Sequence variation in a nanobody directed at the molybdopterin synthase sulfur carrier subunit

The surface that this nanobody covers on the molybdopterin synthase sulfur carrier subunit of Acinetobacter is a largely hydrophobic patch of strands, bordered by an acidic loop, helical segments and the C-terminal tail. All structures and binding effects described here are computed, and however reasonable they appear, none has been measured.

The target sequence is: MSAVQVTIEGYGAIQRQLPSKLILDYPSEVLVSDVLAKIVNQYPEVQKALDRCACAIGEDIIARQTILKTDCTLVLLSPVAGG

The starting nanobody sequence is: EVQLVESGGGVVQPGGSLRLSCAASGFTLSDYALYWYRQAAGIERELIAIISGDGRVFYVDSVKGRFTISRDNSENTMYLQMNSLRAEDTGLYYCARSKGKDGWIVSLDDDDYAYWGQGTLVTVSS

The predicted pose of the binder on its target:
């Protein structure tokens, strides 16, 4: 089993409410939804922003059930309009 | 006064291409995140692409590989190049600007966007 390092990059309110460099280490592959839950556990003030954010890797907006299998940067975007 | 004006919509056959323009006035494009949304009849607007103030681009899966967002800061205009168009791409296409300066998005509620264009219609039919 391979360790997975997830670097968090936030935009807007998310960026202002998180450390400028947030890295989470996992002993094995991890769901995006579990990564978000860990961030909220440590930084409860970002819950509203994270509930509504889009998640991306590279240029791809991805679903929260996506499994992260290798080191990556998870980008948190908040483009919600209309619901 | 801030304005966004979409153009370039039209009728095209499946597999065809269109380039949409979003002409901006009253602000500098590179200071804000810019968005393309679309709305089919009877459906809520859906996000399709983002360009951040610093030029990073993001796409939803349904348009990835077919659509390209870009901008020309000297003309203060954002573009959406749409290739390999499908019937499900039919709809009104809107550009939008973020509420906050510096090219970042804040997800607080339905009014996260400060300015919207009036839309340009794209019809994909055989």
């Amino acid at each position: 089993m391979s360790a997975v390092q997830v670097t968090i990059e936030g935009y807007g309110a998310i960026q202002r409410q998180l450390p400028s460099k947030l890295i989470l280490d996992y002993p094995s592959e991890v769901l995006v939804s579990d990564v978000l839950a860990k961030i909220v556990n440590q930084y409860p003030e970002v819950q509203k922003a994270l509930d509504r954010c889009a998640c991306a890797i590279g240029e791809d907006i991805i679903a929260r059930q996506t499994i992260l299998k290798t080191d990556c940067t998870l980008v948190l975007l908040s483009p919600v309009a209309g619901g | 006064e801030v304005q966004l004006v979409e153009s370039g919509g039209g009728v095209v056959q499946p597999g065809g291409s269109l380039r949409l323009s979003c002409a901006a006035s009253g602000f500098t494009l590179s200071d804000y995140a810019l968005y393309w949304y679309r709305q089919a009849a009877g459906i809520e607007r859906e996000l399709i692409a983002i360009i951040s103030g610093d030029g990073r681009v993001f796409y939803v899966d349904s348009v990835k590989g077919r659509f390209t967002i870009s901008r020309d800061n000297s003309e203060n205009t954002m573009y959406l190049q749409m290739n390999s168009l499908r019937a499900e791409d039919t709809g009104l296409y809107y550009c939008a600007r973020s509420k906050g300066k510096d090219g970042w998005i804040v997800s607080l509620d339905d009014d996260d966007y400060a300015y919207w264009g009036q839309g340009t219609l794209v019809t994909v039919s055989s």

Residues are numbered sequentially along each chain, not by an antibody scheme. At the outset, the binder's CDR2 lies across the strands and the acidic loop, while CDR1 and CDR3 reach the tail. Each design is compared with the parent sequence, meaning the best one obtained up to that point.

Y113W alters a CDR3 tyrosine that hydrogen bonds to the backbone of target Pro79 and rests against Val80. Predicted binding is essentially unchanged, and the parent sequence is retained. The tryptophan makes no steady contact with the target, which suggests that the tyrosine's interactions contribute little.

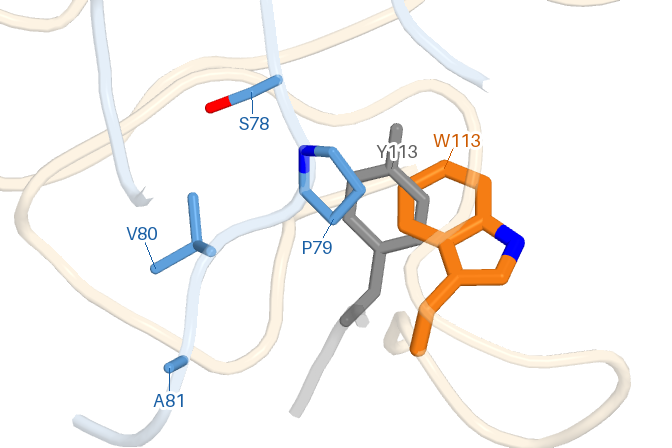
Y113W beside target Ser78 to Ala81, with the old side chain in gray, the new one in orange and target residues in blue. In every panel, a dashed line is a polar contact in that particular model; some don't hold up in repeat predictions, and the text doesn't count them.

R56A truncates a CDR2 arginine that forms a salt bridge with target Glu9 and a hydrogen bond with Tyr11. This design is a poorer predicted binder. It cannot be placed on the target with confidence, but a methyl group could supply neither polar interaction, which probably accounts for the loss.

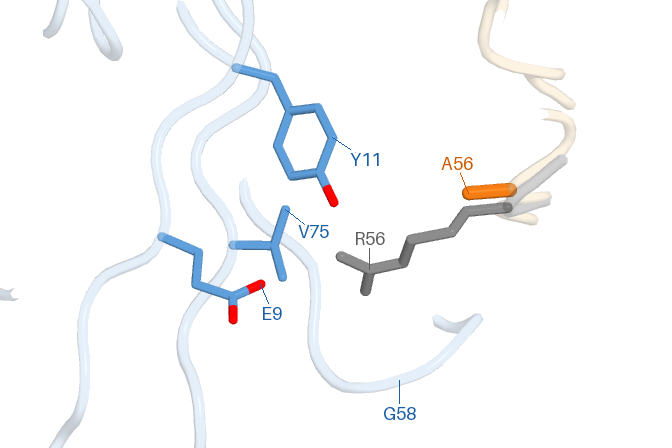
R56A with target Glu9, Tyr11, Gly58 and Val75.

Y59I+D110L changes a CDR2 tyrosine whose backbone hydrogen bonds to that of target Glu59 and Ile61, along with a CDR3 aspartate that has no stable partner on the target. Predicted binding is reduced, and the modelled arrangement is uncertain. Backbone bonds need no particular side chain, so the contacts do not explain the result, and either mutation could be responsible.

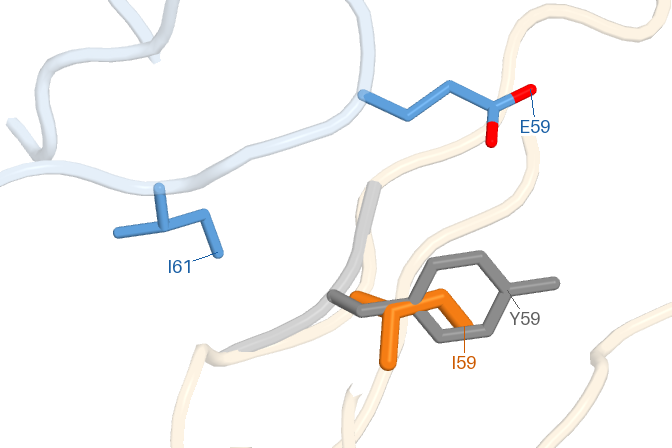
Y59I laid onto the parent pose, near target Glu59 and Ile61.

R56Y puts an aromatic ring in place of the arginine that engages target Glu9 and Tyr11. The variant is expected to be a weaker binder, and no reliable complex emerges. Tyrosine is large and can donate a hydrogen bond, so the missing property may be positive charge or flexible reach.

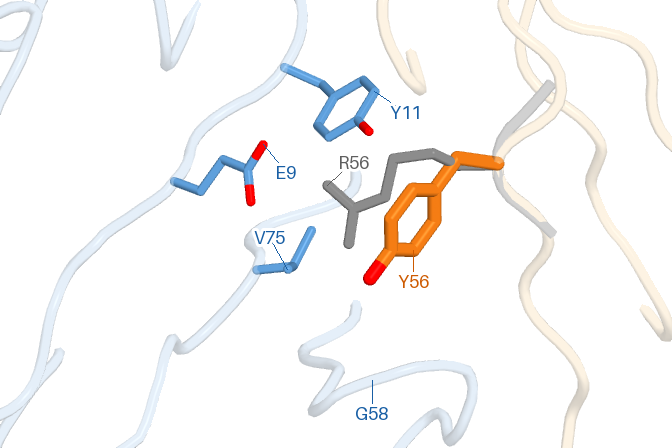
R56Y laid onto the parent pose, near target Glu9 and Tyr11.

F58N replaces the CDR2 phenylalanine that sits among target Ala56, Ile61, Val75 and Leu77. The result is a poorer predicted binder with no well-defined position on the target. A small polar amide is presumably ill suited to covering this hydrophobic patch.

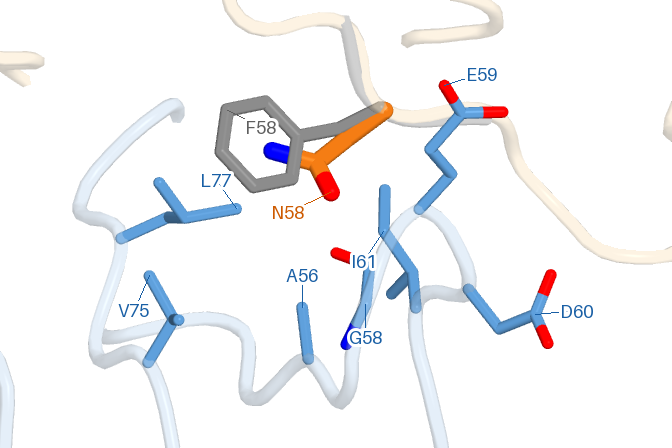
F58N laid onto the parent pose, with target residues including Ala56, Ile61, Val75 and Leu77.

R56S substitutes a short hydroxyl side chain for the arginine paired with target Glu9 and Tyr11. Predicted binding falls, and the pose is unresolved. Alanine, tyrosine and serine all fall short here, consistent with a need for a long cationic side chain opposite the target's glutamate.

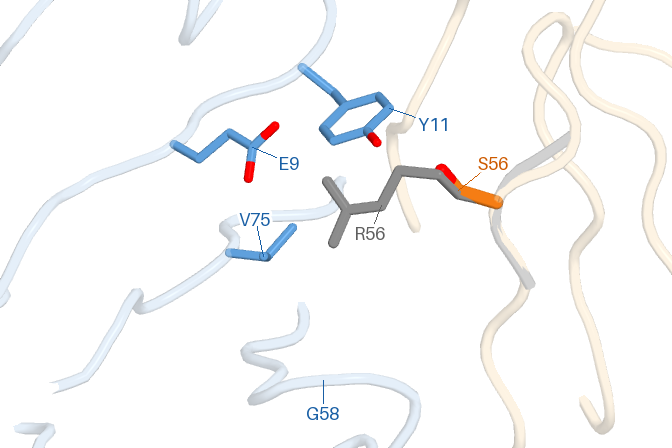
R56S laid onto the parent pose, near target Glu9 and Tyr11.

W104F shrinks the CDR3 aromatic residue that lies against target Tyr11 and Gly12. Predicted binding stays about the same, so the starting nanobody remains the parent sequence. Phenylalanine touches target Tyr11 and Leu77, and the smaller ring apparently serves about as well.

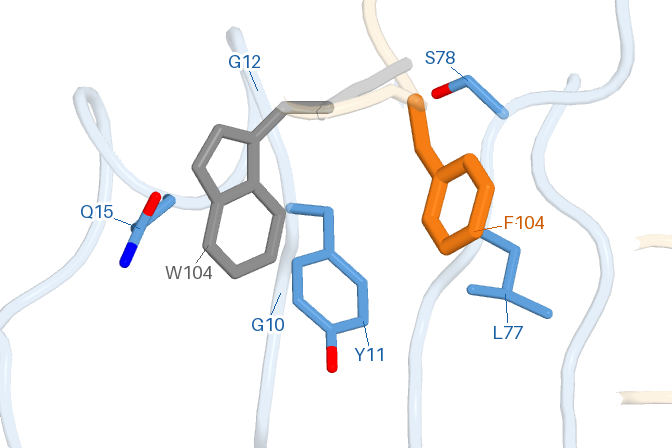
W104F with target residues including Tyr11, Gly12 and Leu77.

I105G+S107N alters two CDR3 residues: an isoleucine in contact with target Ser78 and Pro79, and a serine that only grazes target Arg52 and Val80. Predicted binding is improved, and this design becomes the parent sequence. Neither new residue holds a steady contact, so the gain has no direct explanation. Glycine may let the loop settle differently, although the effects of the two mutations cannot be separated.

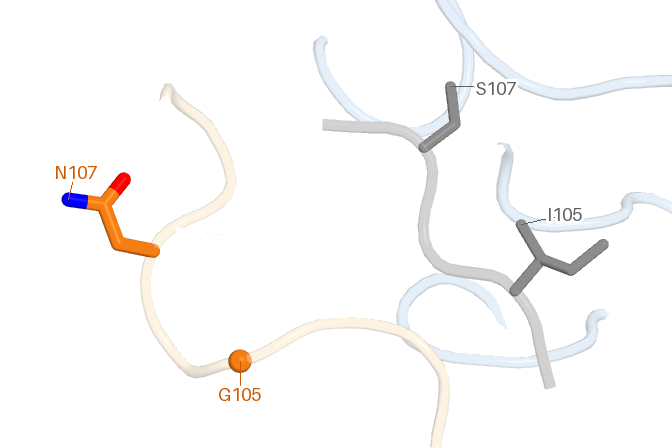
I105G+S107N, with the old binder laid onto the new pose and no target residue close enough to draw.

D109E lengthens an acidic CDR3 side chain that makes no lasting contact with the target. There is no appreciable change in predicted binding, and the mutation is not kept. The glutamate also lacks a partner, and a new contact between binder Val106 and target Ser78 brings no evident benefit.

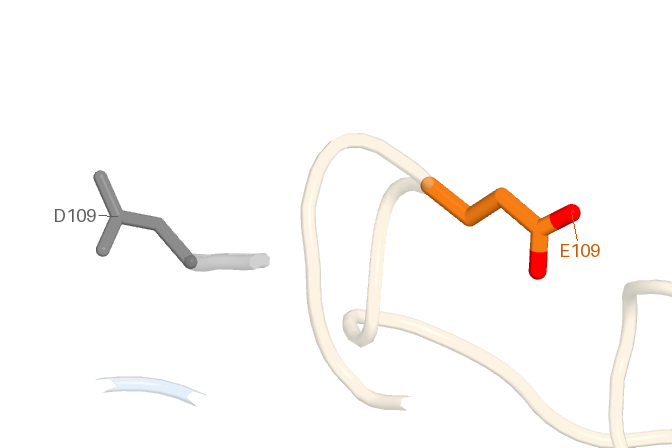
D109E, with the old binder laid onto the new pose and no target residue within drawing range.

I50L+G103S changes a CDR2 isoleucine resting on target Ile61 and a CDR3 glycine that brushes target Gly12. This design is expected to be a weaker binder, and its placement is unreliable. Leucine's different branching might disturb the packing, or serine might restrict the loop, but neither cause is isolated.

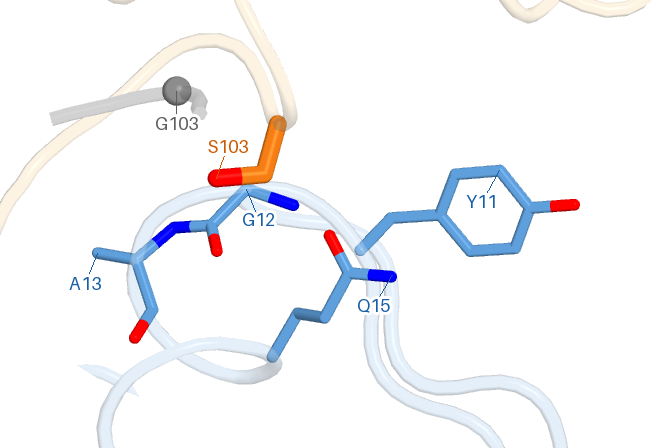
G103S laid onto the parent pose, near target Tyr11, Gly12, Ala13 and Gln15.

Y35R+W104V removes two aromatic residues from the binder. In the parent sequence, Tyr35 of CDR1 hydrogen bonds to the backbone of target Ser78 and contacts Val80, while binder Trp104 now leans on that same serine. Predicted binding is greatly reduced, with no dependable pose. Lost aromatic surface and a new charge beside the largely nonpolar tail are both plausible causes.

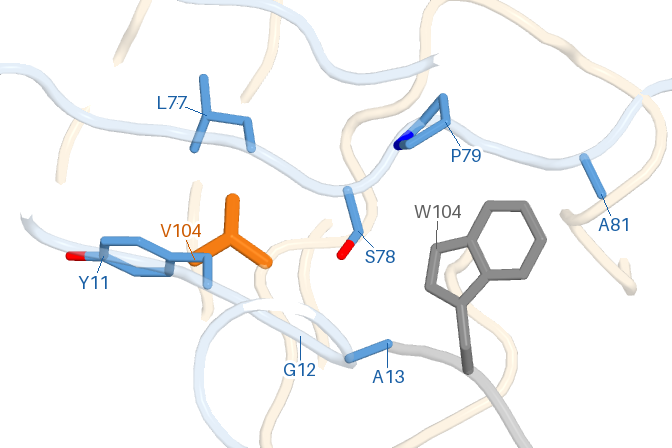
W104V laid onto the parent pose, with target residues including Tyr11, Leu77 and Ser78.

I50R introduces a positive charge where the binder's isoleucine meets target Ile61. It gives a far poorer predicted binder. The complex is too uncertain to interpret, but burying a long charged side chain against a hydrophobic surface is likely to be costly.

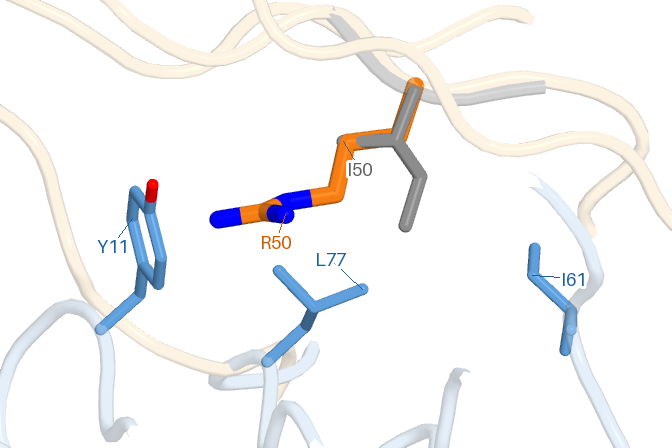
I50R laid onto the parent pose, near target Tyr11, Ile61 and Leu77.

D102A+A114F replaces a CDR3 aspartate that lies against target Arg16 and forms a salt bridge with it, together with an alanine that lightly touches target Val80 and Ala81. Predicted binding drops sharply, and the binder finds no clear orientation. The loss may reflect the missing salt bridge, crowding of the tail by phenylalanine, or both.

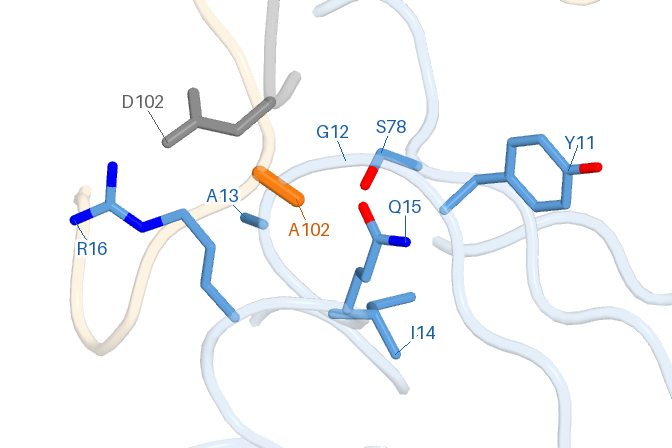
D102A laid onto the parent pose, near target Tyr11 to Arg16 and Ser78.

D102K reverses the charge of the same aspartate opposite target Arg16. The design is expected to be a much weaker binder. Although no trustworthy structure results, this single mutation shows that the position matters in this parent sequence, probably because an attraction becomes a repulsion.

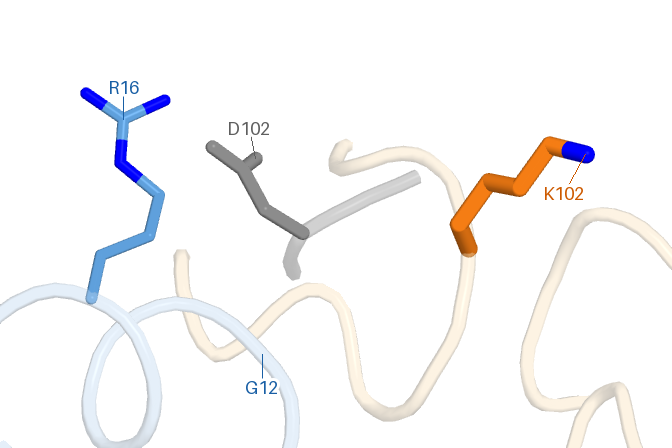
D102K laid onto the parent pose, near target Gly12 and Arg16.

V106P places proline at a CDR3 position where valine has no consistent contact with the target. This is a better predicted binder and is adopted as the parent sequence. The proline only skims target Ala13 and Arg16, so the benefit more likely comes from constraining the loop than from new packing.

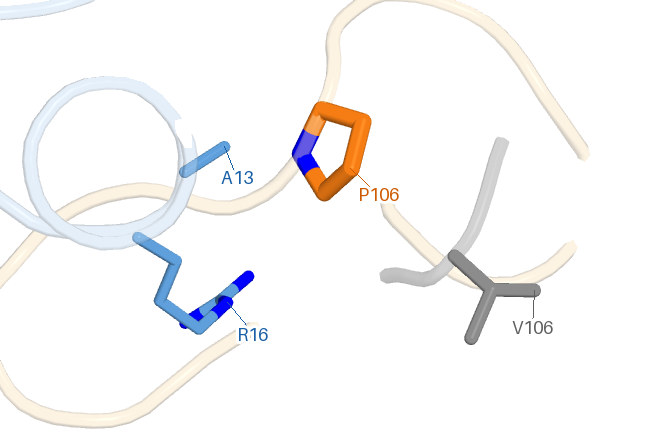
V106P near target Ala13 and Arg16, with the old binder laid onto the new pose.

A33L enlarges a CDR1 alanine that makes no steady contact with the target. Predicted binding is greatly improved, and the mutation is carried forward. The leucine lies against target Tyr11, which also gains packing and a hydrogen bond from binder Asp54 while losing its contact with binder Trp104. Leucine appears to fill a space that alanine cannot reach, reorganizing the binder around the ring.

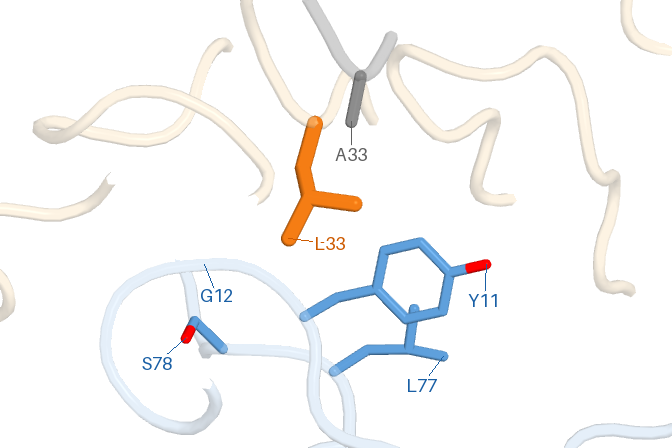
A33L with target Tyr11, Gly12, Leu77 and Ser78.

I50D puts a carboxylate in place of the isoleucine, which now contacts both Ile61 and Leu77 of the target. A far weaker binder is expected. The nanobody adopts a different pose, in which Asp50 forms a salt bridge with target Lys38. Taken with I50R, this suggests that the original hydrophobic site accepts neither charge, and that a new salt bridge need not compensate for leaving it.

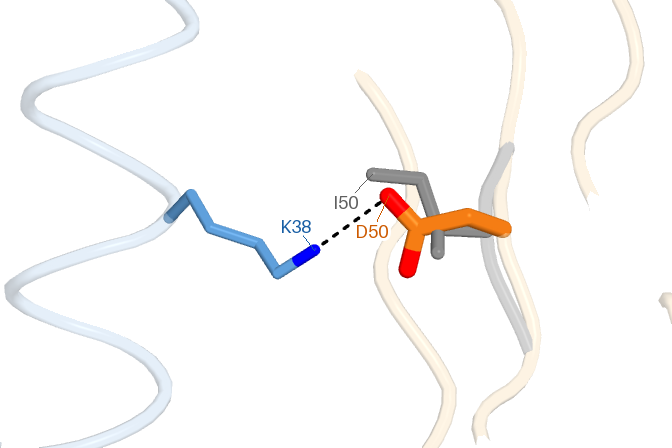
I50D near target Lys38, with the old binder laid onto the new pose.

G103E+N107Q changes a CDR3 glycine whose backbone hydrogen bonds to target Arg16, and an asparagine in marginal contact with target Ala13 and Gln17. Predicted binding is reduced. Neither replacement engages the target steadily, even though glutamate could in principle pair with arginine. A loop shape that depends on glycine would fit both this design and I50L+G103S, but each includes a second mutation.

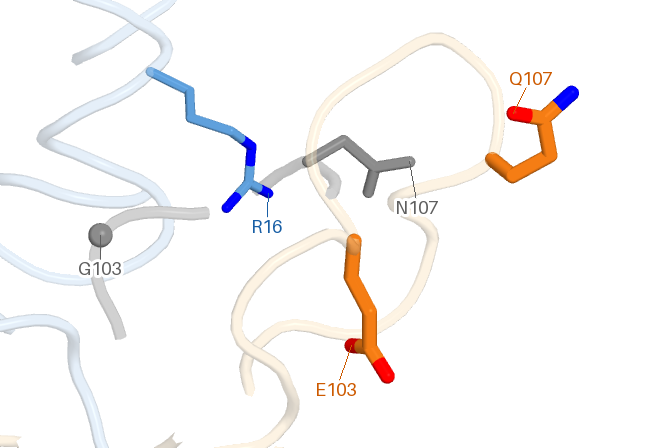
G103E+N107Q near target Arg16, with the old binder laid onto the new pose.

D54R reverses the charge of the CDR2 aspartate that touches and hydrogen bonds to target Tyr11. Predicted binding is little changed, and the parent sequence stands. The arginine makes only glancing contact with target Tyr11 and Gln15, while binder Arg56 gains a hydrogen bond to the backbone of target Gly58. Either that bond offsets the loss or the aspartate's contacts are of minor value.

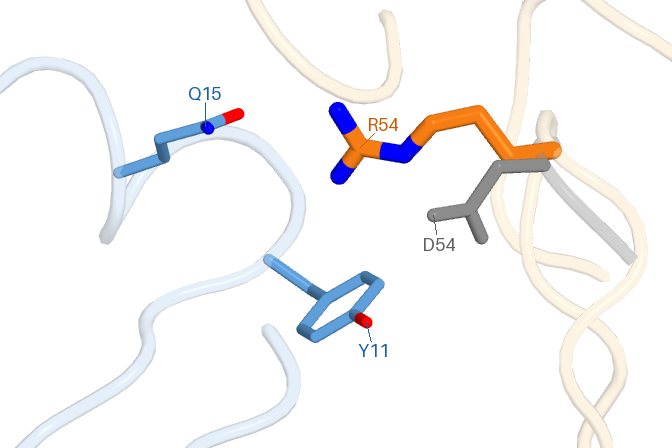
D54R with target Tyr11 and Gln15.

The best design overall carries A33L+I105G+V106P+S107N. It is a far better predicted binder than the starting nanobody, and its interface is modelled with confidence. Its sequence is: EVQLVESGGGVVQPGGSLRLSCAASGFTLSDYLLYWYRQAAGIERELIAIISGDGRVFYVDSVKGRFTISRDNSENTMYLQMNSLRAEDTGLYYCARSKGKDGWGPNLDDDDYAYWGQGTLVTVSS

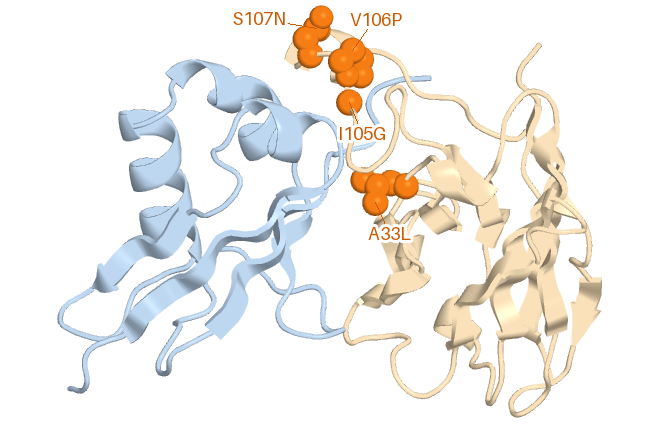
The whole final complex, with the target in pale blue, the binder in pale orange and side chains that differ from the start as orange spheres.

The predictions favor a binder that covers the target's strands with hydrophobic side chains: Phe58 over target Ala56, Ile61, Val75 and Leu77, Ile50 against target Ile61 and Leu77, and Leu33 against target Tyr11. Beside this core, they favor an arginine at position 56 to meet target Glu9 and Tyr11. In the final model, binder Tyr59 also pairs its backbone with the acidic loop, and Lys64 and Asp109 form salt bridges with target Asp60 and Lys48, respectively. Binder Tyr35, Tyr37, Ala114 and Trp116 surround target Val80, although the individual value of these supporting contacts is untested.

In CDR3, the predictions favor proline at 106, the combination of Gly105 and Asn107, and probably glycine at 103, with both glycine backbones hydrogen bonding to target Arg16. Aspartate is preferred to lysine at 102, although its salt bridge is not among the final contacts. Positions 54, 104, 109 and 113 each tolerate the single substitution tested. The changes to avoid for predicted binding are a charge at 50, a small polar residue at 58, loss of the arginine at 56, and a positive charge at 102 near target Arg16.